The target is a glutaredoxin domain-containing protein: MRRSGMRVVATVSVLSLIFLYWNWRGVRVGPTGVEASNSVSAFVQNAIYSNRITIFSKSYCPYCLRAKRTFADLNEHPFVVELDLRDDGYQIQSVLLDLVGRSTVPQVFVNGKHIGGSDDLRAAAQSGELQKLLSST

The starting antibody Fv, numbered sequentially along each chain: VH: EVQLVQSGAEVKKPGSSVKVSCKASGGISDFFYYSWVRQAPGQGLEWMGVIFPALDTTNYAQKFQGRVTITADESTSTAYMELSSLRSEDTAVYYCARDDDDEPGKIYWGQGTLVTVSS VL: NFMLTQPHSVSESPGKTVTISCTRSSGSIAFEYVQWYQQRPGSAPTTVIYEDSKRSSGVPDRFSGSIDSSSNSASLTISGLKTEDEADYYCQSGDNKKPPLVFGGGTKLTVL

Backbone model:
């Protein structure tokens, strides 16, 4: 049950995996170059707009853990997207760069509004702006 | 300001474990975390992991695959790093580091603890 | 995994400017924050730069950090070089897909 990561070796050739990877990467994208990123962009938009609080994070990142603590102190439970635990983590960071001009973690959203990173979140909490956003109906 | 004082040097045999302590004093921040970083003789710095005590949350470098355990005791303001199944390449100076949220990026480092692994 | 490559050593005269590079082997330098640490001989490291370009408290403004996506690298720049700047300097970043956070090999700065 706990060996899940090594199971695929038995039957799938490296060439088959390389071919699937290249197709996923959008090697055959049209003139706009957006075909492979559409489902990732849709995921990011849904994560932001379907959740009260969304944090794009990495599980080992101290600044991401500081951001999570900020919400824990307010008794809030963010939706966390751990980019380091996903195969599409780089694609998600690229979408964030297009959306908000920043690709680093953390990136924090409250009720669809981009708060920013760890320092931005701390500033919003200290000024009371974060609490106002969390109270909005 | 924060001061970090680590436990004294240790000499260990291969296959054993070591537990290094890091006691903080002077800290006034409500939010802080500890990292552990090691440095083999004449070598560079290597990050081992982090703990956020109030969240009871840890994250470890993959290289230490289940050999490292980082804990904290808030009642004594002390962090601990335990490294098991010691090998000769684990001979290093082990540093704790603490980041407090009142000066982001101002990390306070302990003095280091030499752990020597030899037969 | 990826590596961060730094020059093994650099030297420069007092009053001059030195730049220490940190090149990421795979993945984009822009997708993970870069930190810079200073370690004087016999001492513990101290943080000088975090989040690519922000100075830690108490660090003089002659220290600056930057990233360059075209070369996939970060740089620490020290202007008005002083003899007390003689130290080892380490960059550090993370990996988007896998832990751990990674240190560069370190650069010995000599001030002649």
């Amino acid at each position: 049950m706990r060996r899940s990561g090594m199971r695929v070796v038995a039957t799938v050739s490296v060439l088959s995996l390389i071919f699937l990877y290249w197709n996923w990467r959008g090697v055959r994208v049209g003139p706009t170059g957006v075909e492979a990123s559409n489902s990732v962009s849709a995921f990011v938009q849904n994560a932001i707009y379907s959740n009260r609080i969304t944090i794009f994070s990495k599980s080992y990142c101290p600044y991401c853990l500081r951001a999570k603590r900020t919400f824990a102190d307010l008794n809030e439970h963010p939706f966390v997207v751990e980019l380091d635990l996903r195969d599409d983590g780089y694609q998600i960071q690229s979408v964030l760069l297009d959306l908000v001009g920043r690709s680093t973690v953390p990136q924090v959203f409250v009720n669809g509004k981009h708060i920013g990173g760890s320092d931005d979140l701390r500033a919003a909490a200290q000024s009371g702006e974060l609490q106002k956003l969390l109270s909005s109906t | 300001e924060v001061q970090l004082v680590q436990s004294g040097a240790e000499v260990k045999k291969p296959g054993s474990s070591v537990k290094v302590s890091c006691k903080a004093s002077g800290g006034i921040s409500d939010f802080f975390y500890y990292s552990w970083v090691r440095q083999a003789p004449g070598q560079g710095l290597e990050w081992m992991g982090v703990i956020f005590p109030a969240l009871d949350t840890t994250n470890y470098a993959q290289k230490f695959q289940g050999r490292v355990t980082i804990t904290a005791d808030e009642s004594t303001s002390t962090a601990y790093m335990e490294l098991s199944s010691l090998r000769s390449e684990d001979t290093a100076v082990y540093y704790c580091a603490r980041d407090d949220d009142d000066e982001p990026g101002k990390i306070y480092w302990g003095q280091g603890t030499l752990v020597t692994v030899s037969s | 995994n990826f590596m961060l490559t730094q020059p093994h050593s650099v030297s420069e005269s007092p009053g001059k400017t030195v730049t220490i590079s940190c090149t990421r082997s795979s993945g984009s330098i822009a997708f993970e924050y870069v930190q810079w640490y200073q370690q004087r001989p016999g001492s513990a490291p101290t943080t000088v730069i975090y989040e690519d370009s922000k100075r830690s408290s108490g660090v003089p403004d002659r220290f600056s950090g930057s990233i360059d996506s075209s070369s996939n690298s970060a740089s620490l720049t020290i202007s008005g070089l002083k003899t007390e700047d003689e130290a080892d300097y380490y960059c550090q970043s993370g990996d988007n897909k896998k832990p751990p956070l990674v240190f560069g090999g370190g650069t010995k700065l000599t001030v002649l």

Every structure and binding outcome here comes from computation rather than measurement.

## Variant 1: CDR-H1 aromatics

The starting design has no reliable pose, so its contacts are unknown. Is binding lower or higher after VH F31I + Y33T?

Prediction: Much higher. VH Ile31 nestles against target helix residues Pro62, Leu65, Arg66 and Arg69, while VH Thr33 grazes Pro62. Smaller side chains may let the loop settle onto the helix, though neither mutation is tested alone. This becomes the working design.

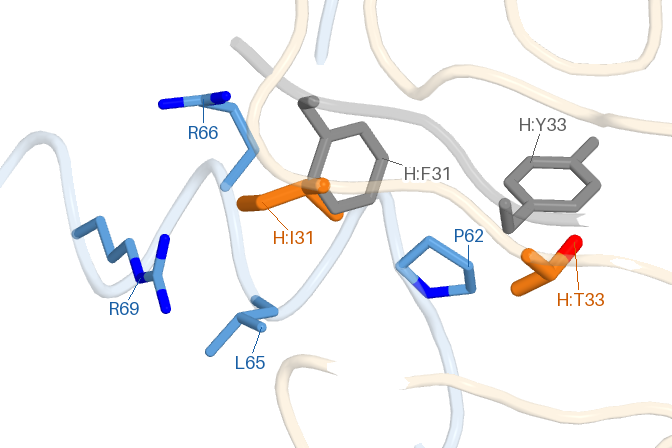
VH F31I + Y33T near target Pro62, Leu65, Arg66 and Arg69, with the old binder overlaid on the new pose, old side chains gray, new ones orange and target residues blue. In every panel, a dashed line is a polar contact in that particular model; the discussion ignores those that don't recur across predictions.

## Variant 2: CDR-L1 and CDR-L2

VL Ser28 makes a backbone hydrogen bond to target Tyr90, and VL Asp52 has no lasting contact. What happens to binding with VL S28R + D52N?

Prediction: It improves, and both mutations are kept. VL Arg28 retains the backbone bond, lies against target Tyr90 and hydrogen-bonds to target Ser94. VL Asn52 stays uninvolved, so arginine's longer reach is the likelier explanation.

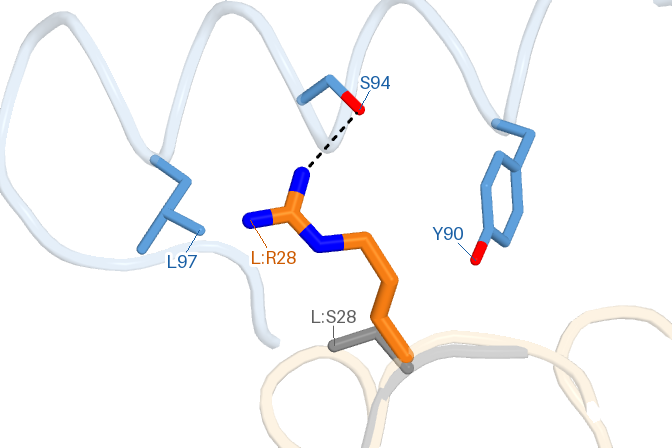
VL S28R near target Tyr90, Ser94 and Leu97.

## Variant 3: CDR-H1, CDR-L1 and CDR-L3

VH Ile31 sits on the helix. VL Phe31 covers target Tyr90, Gln93, Ser94 and Ser103, and VL Lys97 bonds to the backbone of target Arg86. Should VH I31F + VL F31V + VL K97R be considered a gain-of-binding variant?

Prediction: No, it loses binding, and the working design stands. VH Phe31 touches the same residues as isoleucine, and VL Arg97 forms a salt bridge with target Asp87. VL Val31, however, no longer packs against target Ser94 or Ser103, so losing the broad ring may outweigh the additions.

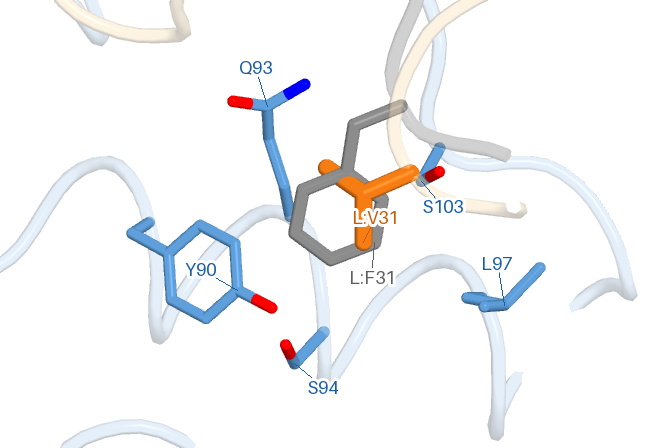
VL F31V near target Tyr90, Gln93, Ser94, Leu97 and Ser103.

## Variant 4: Exchanging glycines

VH Gly105 makes a backbone hydrogen bond to target Tyr63, and VL Asp95 brushes target Tyr60. What do VH G105Y + VL D95G mean for target engagement?

Prediction: Probably weaker engagement, so neither is kept. VH Tyr105 lies against target Arg122 and hydrogen-bonds to it, while VL Gly95 skims target Lys58 and Tyr60. The backbone bond to Tyr63 disappears, as does VH Asp99's hold on that ring. Replacing a flexible glycine may reshape CDR-H3.

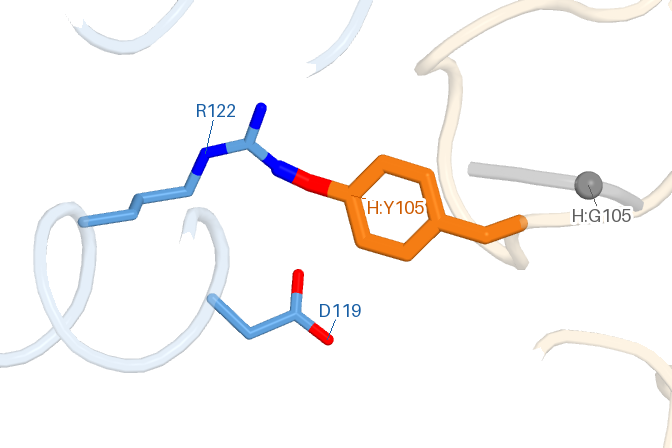
VH G105Y near target Asp119 and Arg122, with the old binder overlaid on the new pose.

## Variant 5: CDR-H3 aspartates

VH Asp100 only grazes target Tyr63, whereas VH Asp101 forms salt bridges with target Arg66 and Arg122. Is binding lower or higher after VH D100M + D101W?

Prediction: Much lower, and the pair is dropped. VH Met100 finds no stable partner, and VH Trp101 rests on target Leu65. The pose shifts, and the salt bridges from VH Asp30 vanish along with those of Asp101. Tryptophan may be too bulky for this site.

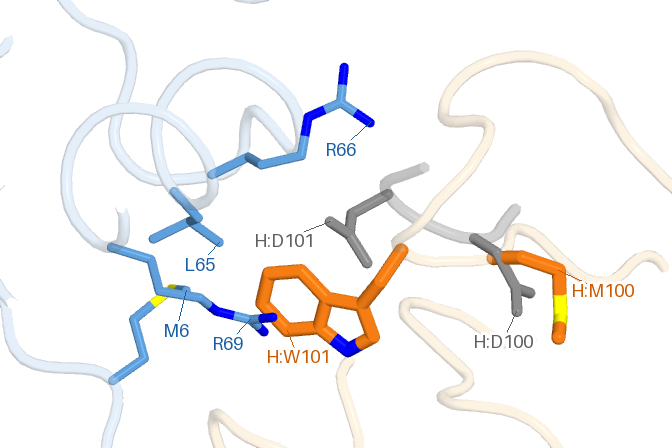
VH D100M + D101W near target Met6, Leu65, Arg66 and Arg69, with the old binder overlaid on the new pose.

## Variant 6: CDR-H2 and CDR-H3

VH Leu55 leans on target Leu65, and VH Pro104 on target Tyr63. What happens if we go with VH L55Q + P104A?

Prediction: Binding gets weaker, so the working design is unchanged. VH Ala104 still meets Tyr63, but VH Gln55 hardly reaches target Ser59 and Leu65, and VH Asp101 loses its bridge to target Arg122. A poorer hydrophobic match, a looser CDR-H3, or both could be responsible.

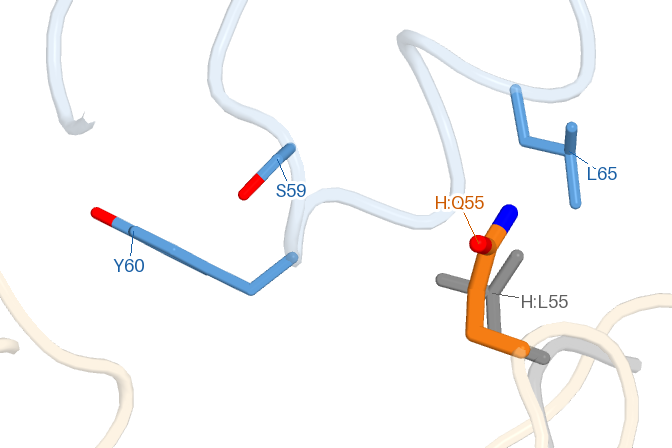
VH L55Q near target Ser59, Tyr60 and Leu65.

## Variant 7: Exchanging tyrosines

VH Ile31 touches target Pro62, Leu65, Arg66 and Arg69. VL Tyr33 lies against target Thr104 and hydrogen-bonds to it. Does VH I31Y + VL Y33T count as a gain of binding?

Prediction: No, it loses heavily and is discarded. VH Tyr31 contacts only the arginines, VL Thr33 keeps the packing without the hydrogen bond, and VH Asp30 loses its salt bridges. Tyrosine may fit the helix poorly, while threonine seems too short to bond with Thr104.

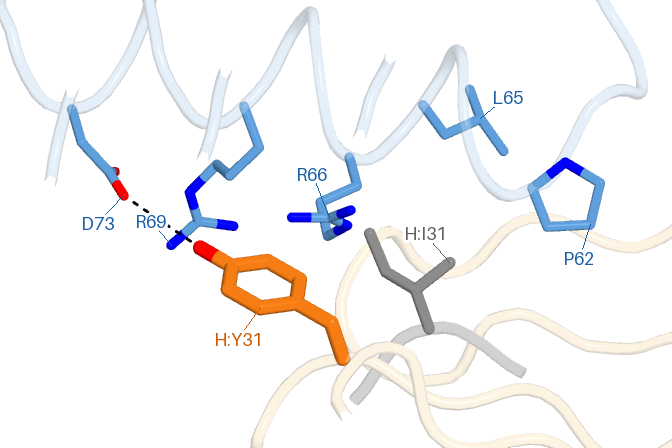
VH I31Y near target Pro62, Leu65, Arg66, Arg69 and Asp73.

## Variant 8: CDR-H3 and CDR-L1

VH Asp101 pairs with target Arg66 and Arg122, and VL Ala30 makes a backbone hydrogen bond to target Ser103. How does engagement respond to VH D101L + VL A30V?

Prediction: Probably stronger engagement, and both join the working design. VH Leu101 tucks against target Pro62, Tyr63 and Arg66, while VH Asp102 takes over the salt bridges. VH Lys106 replaces VH Asp99 in bonding to Tyr63, and VL Val30 keeps the backbone bond. The loop plausibly gains nonpolar packing while preserving its charge pairing, although VH Asp30 lets go of Arg66.

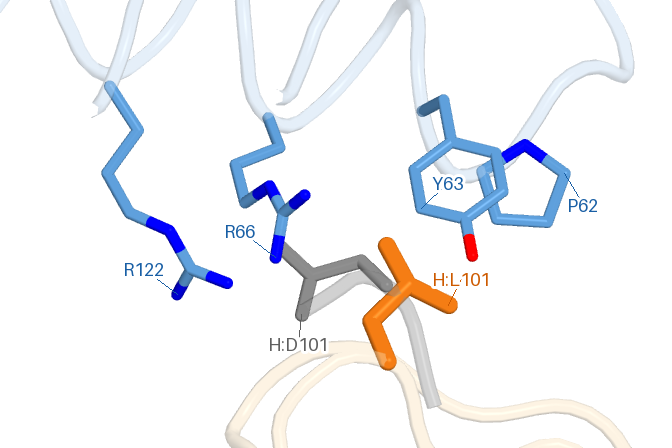
VH D101L near target Pro62, Tyr63, Arg66 and Arg122.

## Variant 9: Nonpolar swaps

VH Ala54 brushes target Leu65 and Arg69, VH Ile107 has no persistent contact, and VL Pro99 rests on target Tyr60. Is binding lower or higher after VH A54V + VH I107A + VL P99L?

Prediction: Lower, so none is kept. VH Val54 now presses on Leu65, VL Leu99 still meets Tyr60, and VH Ala107 stays out of contact, which does not explain the loss. The cause may be indirect, since VH Leu101 releases target Arg66 and VH Lys106 releases target Tyr63.

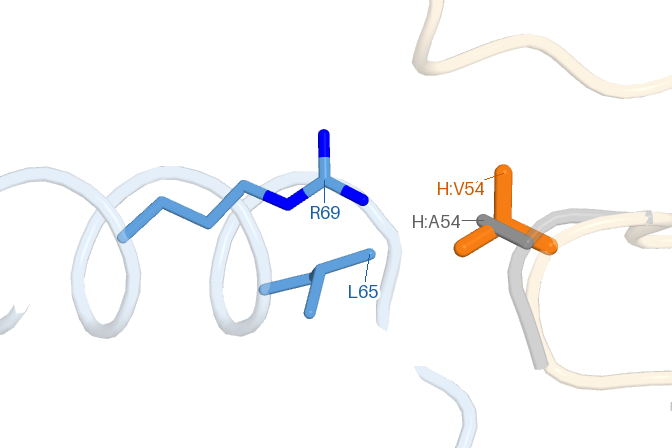
VH A54V near target Leu65 and Arg69.

## Variant 10: Leucines and lysines

VH Phe52 spans target Tyr60, Pro62 and Leu65. VH Leu55 also touches Leu65, and VH Lys106 holds target Tyr63. What happens to binding with VH F52L + L55K + K106L?

Prediction: It gets much weaker, and the variant is set aside. VH Leu52 reaches only Leu65, which VH Lys55 also touches, and VH Leu106 loses Tyr63. Thinner coverage of target Tyr60, Pro62 and Tyr63 probably contributes, but the mutations' effects cannot be separated.

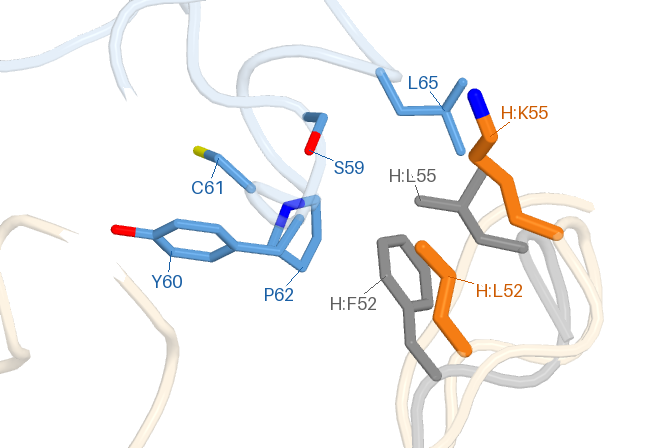
VH F52L + L55K near target Ser59, Tyr60, Cys61, Pro62 and Leu65.

## Variant 11: Methionines and a tryptophan

VH Ile31 sits on the helix, VH Lys106 bonds to target Tyr63, and VL Lys97 now only skims target Tyr60, Asp84, Arg86 and Asp87. Is VH I31M + VH K106M + VL K97W a gain-of-binding variant?

Prediction: No, it loses binding and is not adopted. VH Met31 misses target Pro62, which VL Trp97 merely grazes. VH Met106 and VL Glu51 both lose Tyr63, though VH Asp99 returns to it. Lysine's hydrogen-bonding tip and isoleucine's branched shape may each be missed.

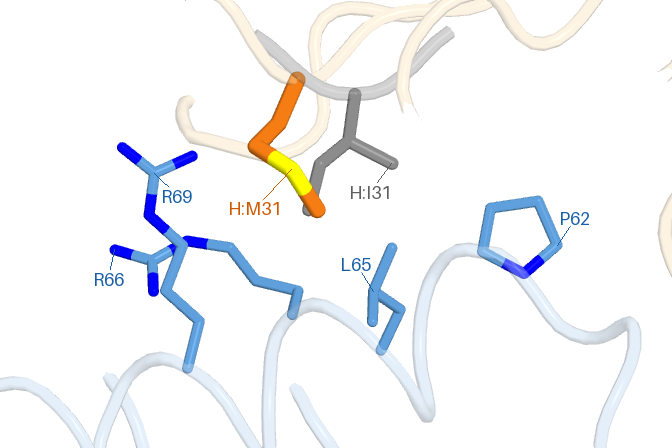
VH I31M near target Pro62, Leu65, Arg66 and Arg69.

## Variant 12: CDR-H2 neighbors

VH Ala54 lightly touches target Leu65 and Arg69, while VH Leu55 rests on Leu65. What is the consequence of VH A54V + L55K for engagement?

Prediction: Probably much weaker engagement, so the working design stays. VH Val54 remains marginal, and VH Lys55 keeps Leu65 while bonding to the backbone of target Ser59. Yet VH Ile31 loses target Pro62 and VH Lys106 loses target Tyr63. A positive charge near this arginine-bearing helix may unsettle the fit.

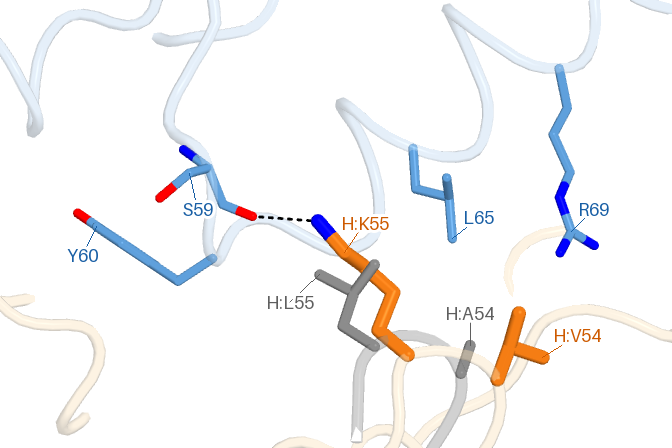
VH A54V + L55K near target Ser59, Tyr60, Leu65 and Arg69.

## Variant 13: CDR-H2 and CDR-L3

VH Leu55 contacts target Leu65, and VL Pro99 contacts target Tyr60. Is binding lower or higher after VH L55K + VL P99L?

Prediction: Much lower, and neither is retained. VH Lys55 still meets Leu65, but VL Leu99 leaves Tyr60, and CDR-H3 loses contacts with target Tyr63 and Arg66. Every variant with VH L55K falls steeply, whereas variant 9, carrying VH A54V and VL P99L, falls less. That implicates lysine without isolating it.

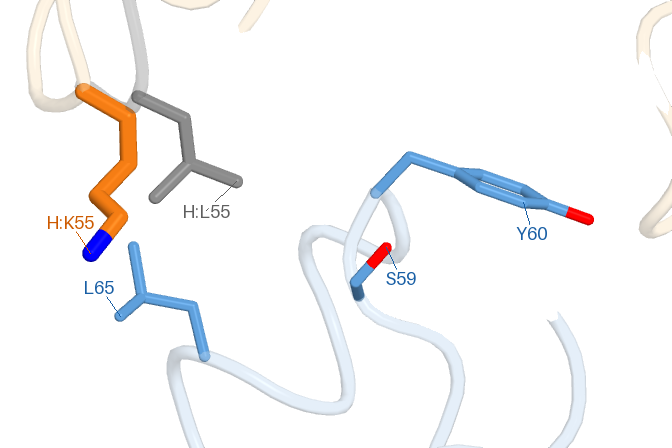
VH L55K near target Ser59, Tyr60 and Leu65.

## Variant 14: CDR-H1, CDR-H2 and CDR-L3

VH Phe32, VH Thr57 and VL Pro100 make no sustained contact with the target. What happens if we go with VH F32Y + VH T57L + VL P100I?

Prediction: Binding improves, and all three are kept. VH Leu57 settles against target Tyr60, while VH Tyr32 and VL Ile100 remain unengaged. Extending the hydrophobic face of CDR-H2 is the most plausible reason.

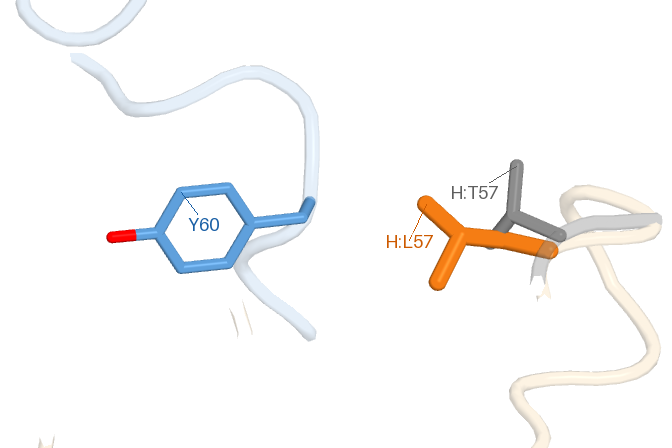
VH T57L near target Tyr60.

## What the predictions favor

Variant 14 is the best design overall, with predicted binding far above the start. It carries VH F31I + F32Y + Y33T + T57L + D101L and VL S28R + A30V + D52N + P100I.

Its sequence: VH: EVQLVQSGAEVKKPGSSVKVSCKASGGISDIYTYSWVRQAPGQGLEWMGVIFPALDLTNYAQKFQGRVTITADESTSTAYMELSSLRSEDTAVYYCARDDLDEPGKIYWGQGTLVTVSS VL: NFMLTQPHSVSESPGKTVTISCTRSSGRIVFEYVQWYQQRPGSAPTTVIYENSKRSSGVPDRFSGSIDSSSNSASLTISGLKTEDEADYYCQSGDNKKPILVFGGGTKLTVL

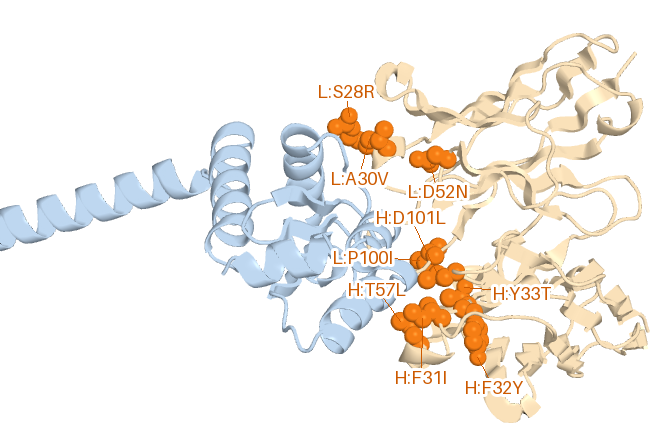
The whole final complex, with the target pale blue, the binder pale orange and side chains that differ from the start as orange spheres.

The predictions favor hydrophobic coverage of target Tyr60, Pro62, Tyr63 and Leu65, supplied by an aromatic ring at VH 52 and branched aliphatic side chains at VH 31, 55, 57 and 101, with VL Pro99 alongside. Polar partners surround this patch: VH Asp30 pairs with target Arg69, VH Asp102 with target Arg66 and Arg122, and VH Lys106 hydrogen-bonds to target Tyr63.

In CDR-L1, they favor VL Phe31 over the target surface around Tyr90, VL Tyr33 bonding to target Thr104, and possibly VL Arg28, although only its backbone bond persists in the final model.

They argue against lysine or glutamine at VH 55, aromatics at VH 31, 101 or 105, nonpolar replacements for VH Lys106, and shrinking the aromatic residues that contact the target. Each preference is inferred from mutations made in combination.